User: The target is a nucleotide-binding universal stress protein of the UspA family, from Desulfuromonadales, or possibly one domain of it.

Target sequence: MLPKIKTILYATGMGAGAPHVYRYALEMAKQHDAKIIAVSALEKLSPFAQNLIAAHIPESTQNQIHDDAHEYAKEKLQERISLLCSKESGGDTQAAERLSEIRIEDGAPATVVLEVAKEIGADLIIMGSHRHTVIGDAMLGTTTHKVLHSTDIPVLVVRIPDGFHEEGF

Starting minibinder, 65 residues: MTEEELLKEAKKFIYELVDAIFDGDDEEIERISEEYKKNHPEDWKRFEAVMKYIVMTVKKSLNSL

Modelled complex:
Amino acid sequence: MLPKIKTILYATGMGAGAPHVYRYALEMAKQHDAKIIAVSALEKLSPFAQNLIAAHIPESTQNQIHDDAHEYAKEKLQERISLLCSKESGGDTQAAERLSEIRIEDGAPATVVLEVAKEIGADLIIMGSHRHTVIGDAMLGTTTHKVLHSTDIPVLVVRIPDGFHEEGF
Amino acid sequence: MTEEELLKEAKKFIYELVDAIFDGDDEEIERISEEYKKNHPEDWKRFEAVMKYIVMTVKKSLNSL
């Protein structure tokens, strides 16, 4: 029996190529009548940064400022992903309904993707990959490379062409 | 300045900074930082590291996926 794809995890950082990658998630969801869960990661202060900042202002004030910035950034990220997804239809009147949930999680990007994929029982992970010009870099970005090495779940890597730019994004 | 007043003022600039980061507007990030520094030199001395760390952390997160 062929595998069934019912739950797709779409991982995005809202880079310029995000709409391009999401269109593949929509097409896959349409073909399999699957739901999409979108995920992004937002990192918190490192212990080192907390110690450096503590030298200058009270810890309670630092924590409040960081928590306020973090929560506002999560709200903005949620809003931007929701807007991206709402603009995409591809001629599919059910496109908006295929997006079941948007999750913004704290942590390192690869860890967040792997943990959410396990939690939701994802059948497919869809994520982008940029070609970077950094010396010694692989053709895949660091996050994508870590995900591919750490999961048994199939991963669809959508390459984003160099210089790709999406209007309004 | 009280802790409460400090937090309220810092929160205002944080929202503006985050908005500018999501718009990819590095010029606006610099303008907001310079405006805060000019208007609140004692507060900026205390908050500079926090503000820079927030900018760096959010930018890194947006580019990681």

Where does the binder sit?

Reply: Its first helix lies along the target helix that carries I65, D68, Y72 and R80. Its third helix and tail pass target L45 and L42 and end near target S40 and P109. All structures and outcomes here are computed predictions, with no binding measurements behind them. Each candidate is built on and compared with the reference, the best design so far.

User: What does L65Q do?

Reply: Binder L65, at the tail, rests against target T12, S40, P109 and T143. The candidate is inferior by the score, so the start remains the reference. Glutamine hydrogen-bonds to target S40 and the A41 backbone, but binder D23 loses its salt bridge to target R80, and binder S64 leaves target P109. Those losses may outweigh the new bonds.

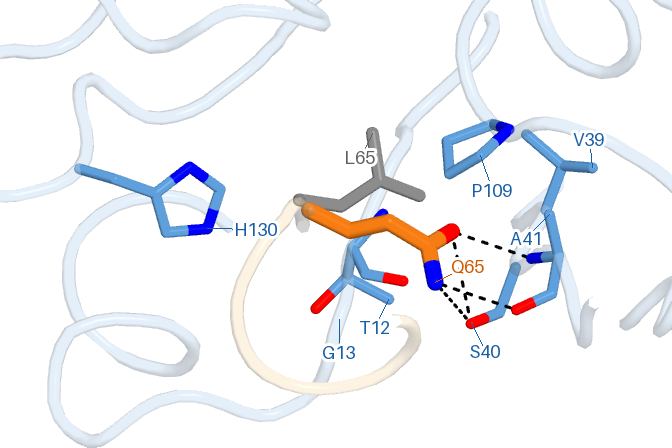
L65Q near target T12, S40, A41 and P109, with the old side chain gray, the new one orange and target residues blue. These views use one predicted model apiece and draw its polar contacts as dashes; the text follows the consensus of the predictions, so the two can differ.

User: What about D19V with L62Q?

Reply: Binder D19, in the first helix, touches and hydrogen-bonds to target Y72 and forms a salt bridge with target K76. Binder L62, in the third, only grazes target G13, M14, G15 and L77. By the score, the pair is far inferior. No reliable placement emerges, and the two effects cannot be separated.

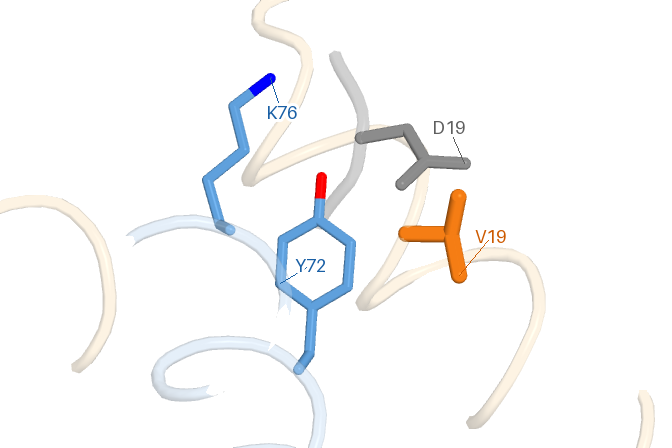
D19V beside target Y72 and K76.

User: And S61Y?

Reply: Binder S61, in the third helix, touches target L42 and hydrogen-bonds to the backbone of target E43. This candidate scores as inferior. Tyrosine keeps the contact but loses the bond, and the salt bridge from binder D23 also goes. The ring may be too bulky for this spot.

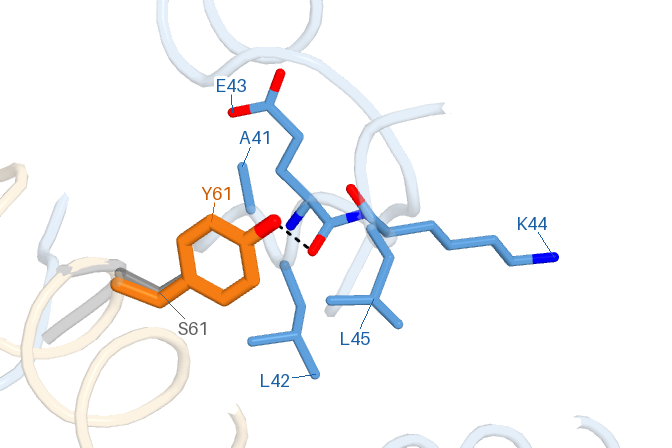
S61Y with target L42, E43 and their neighbours.

User: How do I14E and V18E fare together?

Reply: In the first helix, binder I14 lies against target I65 and A69, and binder V18 against target Y72 and A73. The result is far inferior by the score, with no dependable model of the complex. Burying carboxylates against a largely nonpolar surface is probably costly, though neither mutation is tested alone.

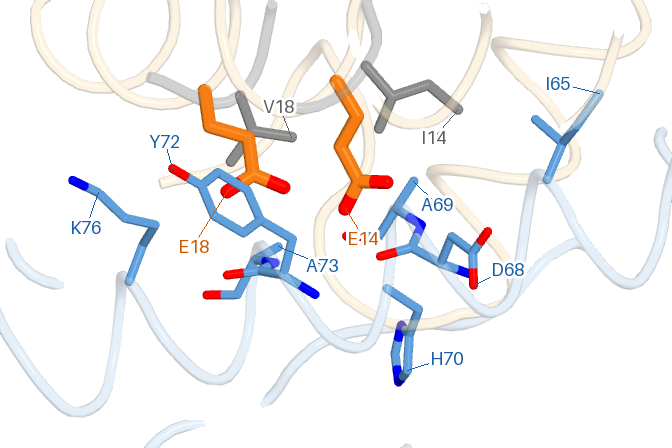
I14E and V18E laid onto the reference pose, near target I65, A69, Y72 and A73.

User: What happens with D19R?

Reply: This reverses the charge of the binder aspartate that engages target Y72 and K76. The score marks it far inferior, and the binder's position becomes uncertain. Arginine probably cannot reproduce the short aspartate's hydrogen bond, and it may repel the target's lysine.

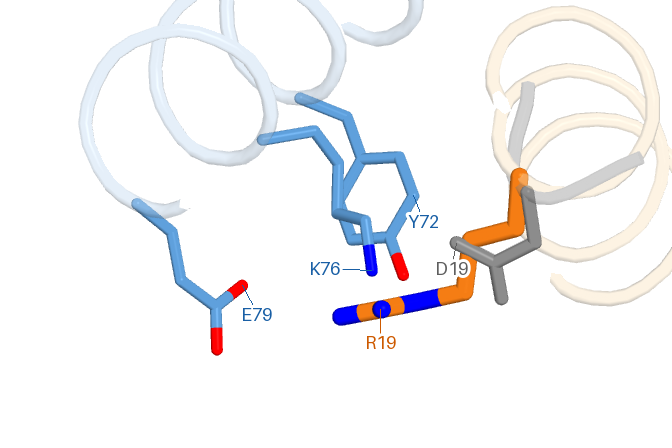
D19R laid onto the reference pose, near target Y72, K76 and E79.

User: And F22E?

Reply: Binder F22, in the first helix, nestles among target A73, K76, L77 and R80, with a backbone hydrogen bond to that arginine. Glutamate is far inferior by the score and yields no trustworthy pose. Despite the positive charges nearby, this patch seems to need nonpolar packing, which the long carbon stems of lysine and arginine can support.

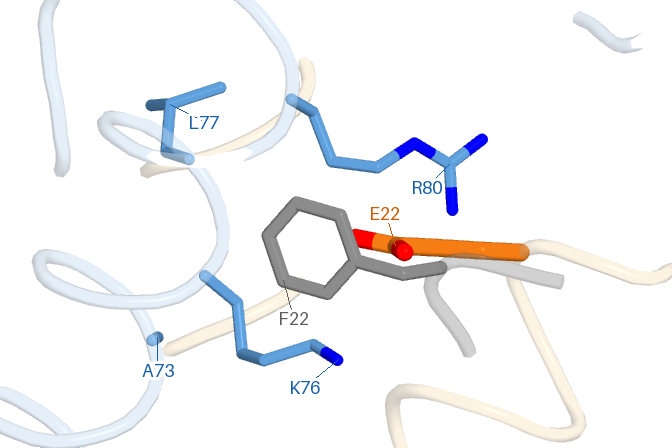
F22E laid onto the reference pose, among target A73, K76, L77 and R80.

User: What about L7N with Y53F?

Reply: Binder L7, in the first helix, contacts target T61, Q64 and I65. Binder Y53, in the third, touches target L45 and A49 and hydrogen-bonds to the backbone of target K44 and S46. Together the mutations are far inferior by the score, and the interface cannot be read reliably. One removes a hydrophobic side chain and the other a bonding hydroxyl, so either could be responsible.

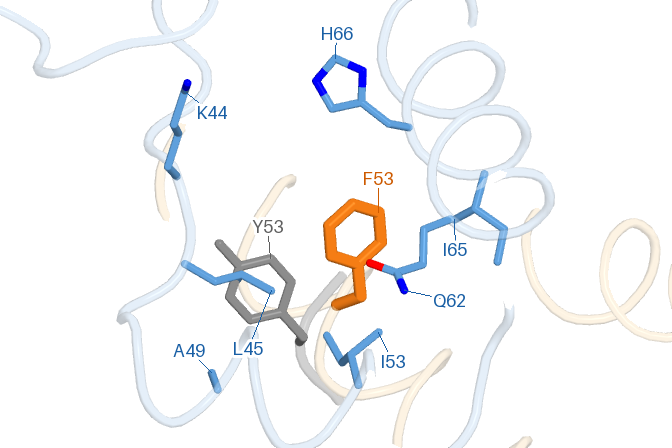
Y53F near target K44, L45, A49 and H66.

User: What does Y15H do?

Reply: Binder Y15, in the first helix, leans on target Y72. Histidine is superior by the score, and this candidate becomes the reference. H15 keeps that contact while also touching and hydrogen-bonding to target D68, which plausibly explains the gain. Farther away, binder L62 gains packing and a backbone-to-backbone hydrogen bond with target M14.

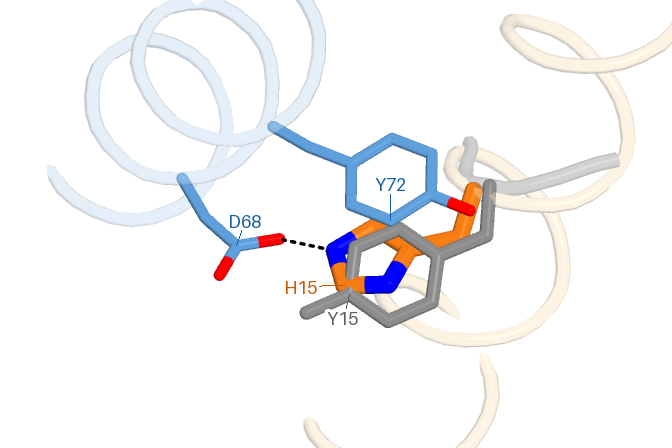
Y15H beside target D68 and Y72.

User: With H15 carried forward, how does S61V do?

Reply: Binder S61 still touches target L42 and bonds to the backbone of target E43. The candidate is about level by the score and is not kept. Valine gives up the bond but contacts target G13, L42 and L77, while binder L62 loses its bond to target M14. Added nonpolar packing may offset the lost hydrogen bonds.

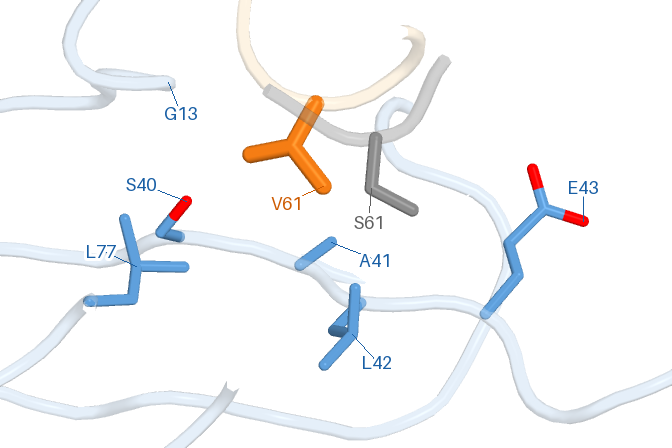
S61V among target G13, L42, E43 and L77.

User: And S61Y on this reference?

Reply: It replaces the same binder serine beside target L42 and E43, and is again inferior by the score. Tyrosine packs only against target L42. Hydrogen bonds from binder Y53 to target S46 and from binder L62 to target M14 disappear. Since valine also drops the serine's bond and is tolerated, size is the likelier problem.

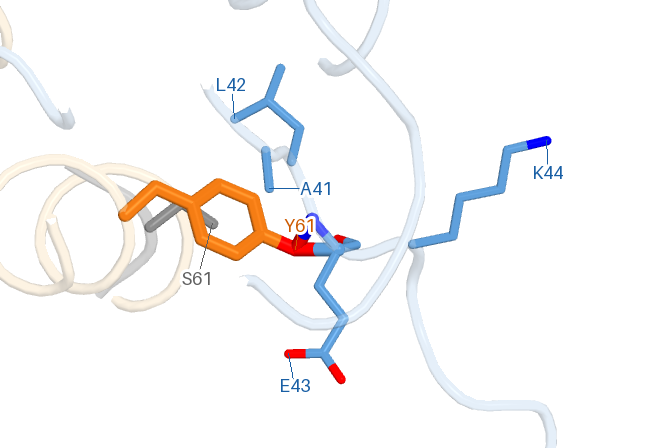
S61Y beside target A41, L42, E43 and K44.

User: What about I54Y?

Reply: In the reference, binder I54 in the third helix only brushes target L45 and A69. The score is essentially unchanged, and the reference stands. Tyrosine packs against both and hydrogen-bonds to the backbone of target A69, but binder Y53 loses its bond to target S46. The gains and the loss may cancel.

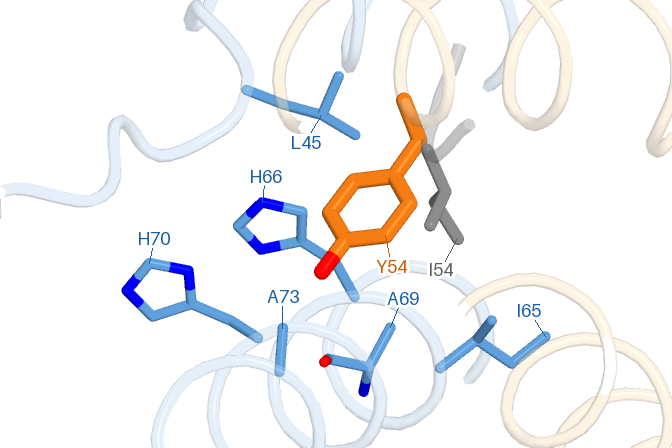
I54Y near target L45, H66 and A69.

User: How do F22W and A49M do together?

Reply: Binder F22 covers target A73, K76, L77 and R80, while binder A49, in the third helix, has no consistent partner. This candidate is far inferior by the score. Tryptophan loses target A73, and methionine merely skims target L52 and I53. The salt bridge from binder D19 and the backbone bond from binder L62 also go. The larger ring may fit poorly, but methionine's share is unknown.

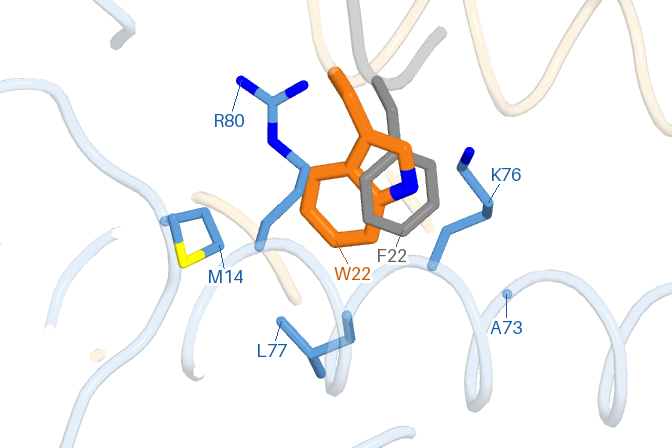
F22W among target A73, K76, L77 and R80.

User: And K11R with S64T?

Reply: Binder K11, in the first helix, rests on target D68. Binder S64, ending the third, touches target P109 and makes a backbone hydrogen bond to target T143. The pair proves inferior by the score. Threonine preserves serine's contacts, whereas arginine hardly meets target D68. Binder H15 stops packing there too, and binder Y53 loses its bond to target S46. This suggests the arginine is at fault without isolating it.

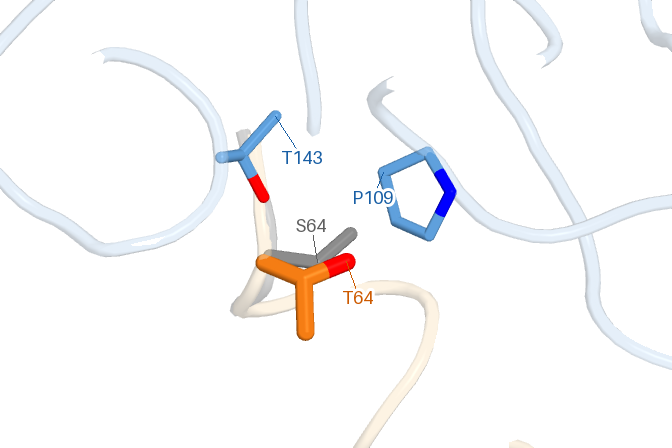
S64T beside target P109 and T143.

User: What does D19W do?

Reply: It replaces the binder aspartate paired with target Y72 and K76. By the score it is far inferior, with no well-defined pose. Neutral tryptophan fares badly just as arginine does, so the shared cause may be lost aspartate interactions or added bulk.

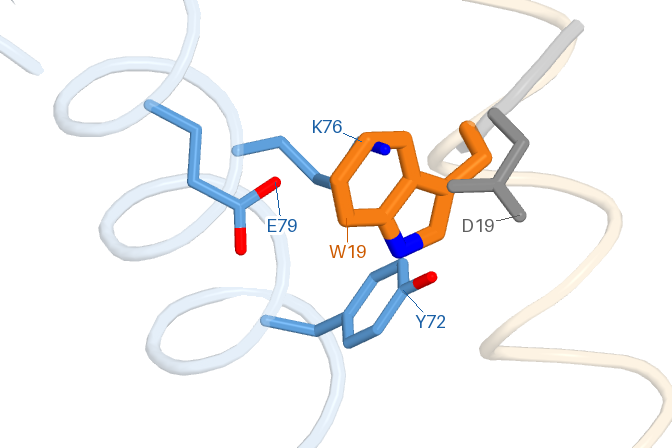
D19W laid onto the reference pose, near target Y72, K76 and E79.

User: What about D19F with T57Y?

Reply: Binder D19 holds target Y72 and K76, and binder T57, in the third helix, meets target E43 and L45. The combination scores as far inferior. The binder shifts: its F19 lies against target E71, Y72 and E75, while its Y57 touches target H66 and A69 and hydrogen-bonds to the histidine. Binder L7, K11 and I14 each lose a contact. The new packing apparently comes at the expense of the first helix's seating, though either mutation could drive the shift.

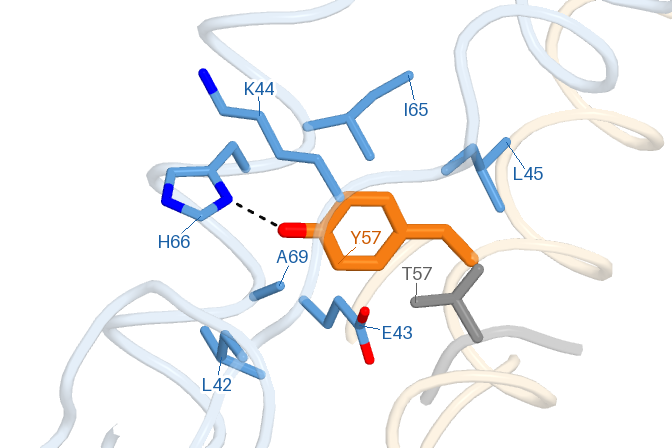
T57Y near target E43, L45, H66 and A69.

User: And F22L with L65Q?

Reply: Binder F22 sits on target A73, K76, L77 and R80, and binder L65 on target T12, S40, P109 and T143. This candidate is superior by the score and becomes the reference. Leucine retains packing with target K76, L77 and R80, without the backbone bond. Glutamine touches target T12, G13, A41 and P109 and hydrogen-bonds to target S40 and the A41 backbone.

Elsewhere, binder Y53 and I54 gain contact with target H66, and binder L62 with target G13. The binder loses its D19 salt bridge, its L62 backbone bond and the packing of its H15 against target D68. A smaller residue at binder position 22 may let the helices settle so that glutamine's bonds pay off. However, F22L is never tested alone, and L65Q alone is inferior on the starting design, so neither can take the credit.

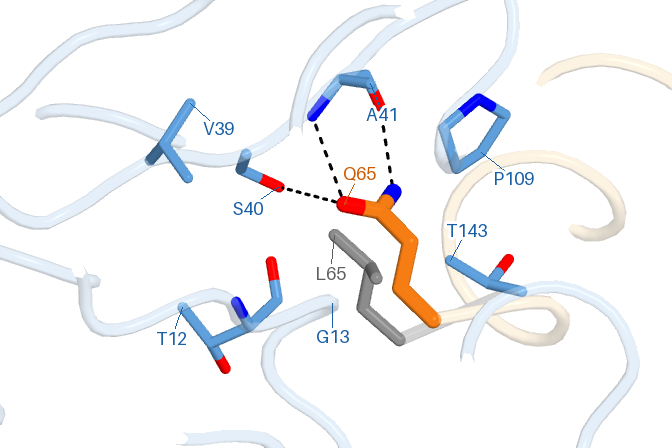
L65Q among target T12, G13, S40, A41 and P109.

User: Which design is best overall?

Reply: The one carrying Y15H, F22L and L65Q. It is far superior to the start by the score, and its interface is predicted with confidence.

Final sequence: MTEEELLKEAKKFIHELVDAILDGDDEEIERISEEYKKNHPEDWKRFEAVMKYIVMTVKKSLNSQ

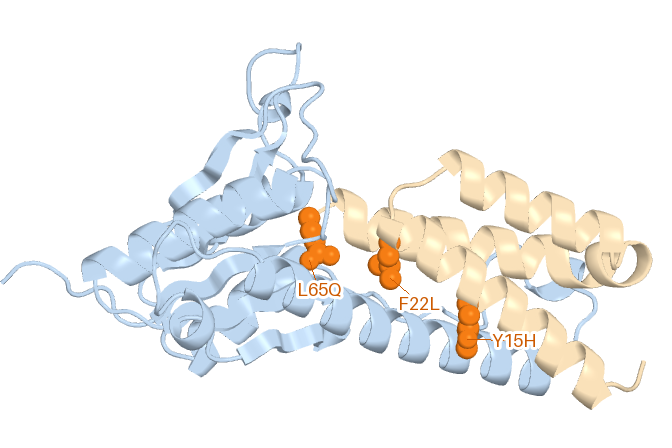
The whole final complex, with the target pale blue, the binder pale orange and side chains that differ from the start as orange spheres.

User: What does this target want from a binder?

Reply: The predictions favor a first helix with a nonpolar face, where binder L7, I14, V18 and L22 follow the target helix from I65 to R80. Polar partners line its edge: binder H15 bonds to target D68, binder D19 to target Y72, and binder D23 pairs with target R80. Aspartate looks best at position 19, since every candidate replacing it is far inferior, although its salt bridge appears dispensable.

Along the third helix, the favored design sets binder F47 against target I57 and I65, and binder Y53 and I54 against target L45 and H66, with the tyrosine also bonding to the target backbone. Binder position 54 tolerates tyrosine, while position 61 suits a small residue such as serine or valine. Glutamine at 65 is favored in the company of binder H15 and L22.

The predictions argue against glutamate at binder position 22, arginine or tryptophan at 19, and tyrosine at 61. On the less certain evidence of paired mutations, they also discourage putting charges at 14 and 18, enlarging 22 to tryptophan, or making 7 polar while removing the hydroxyl at 53.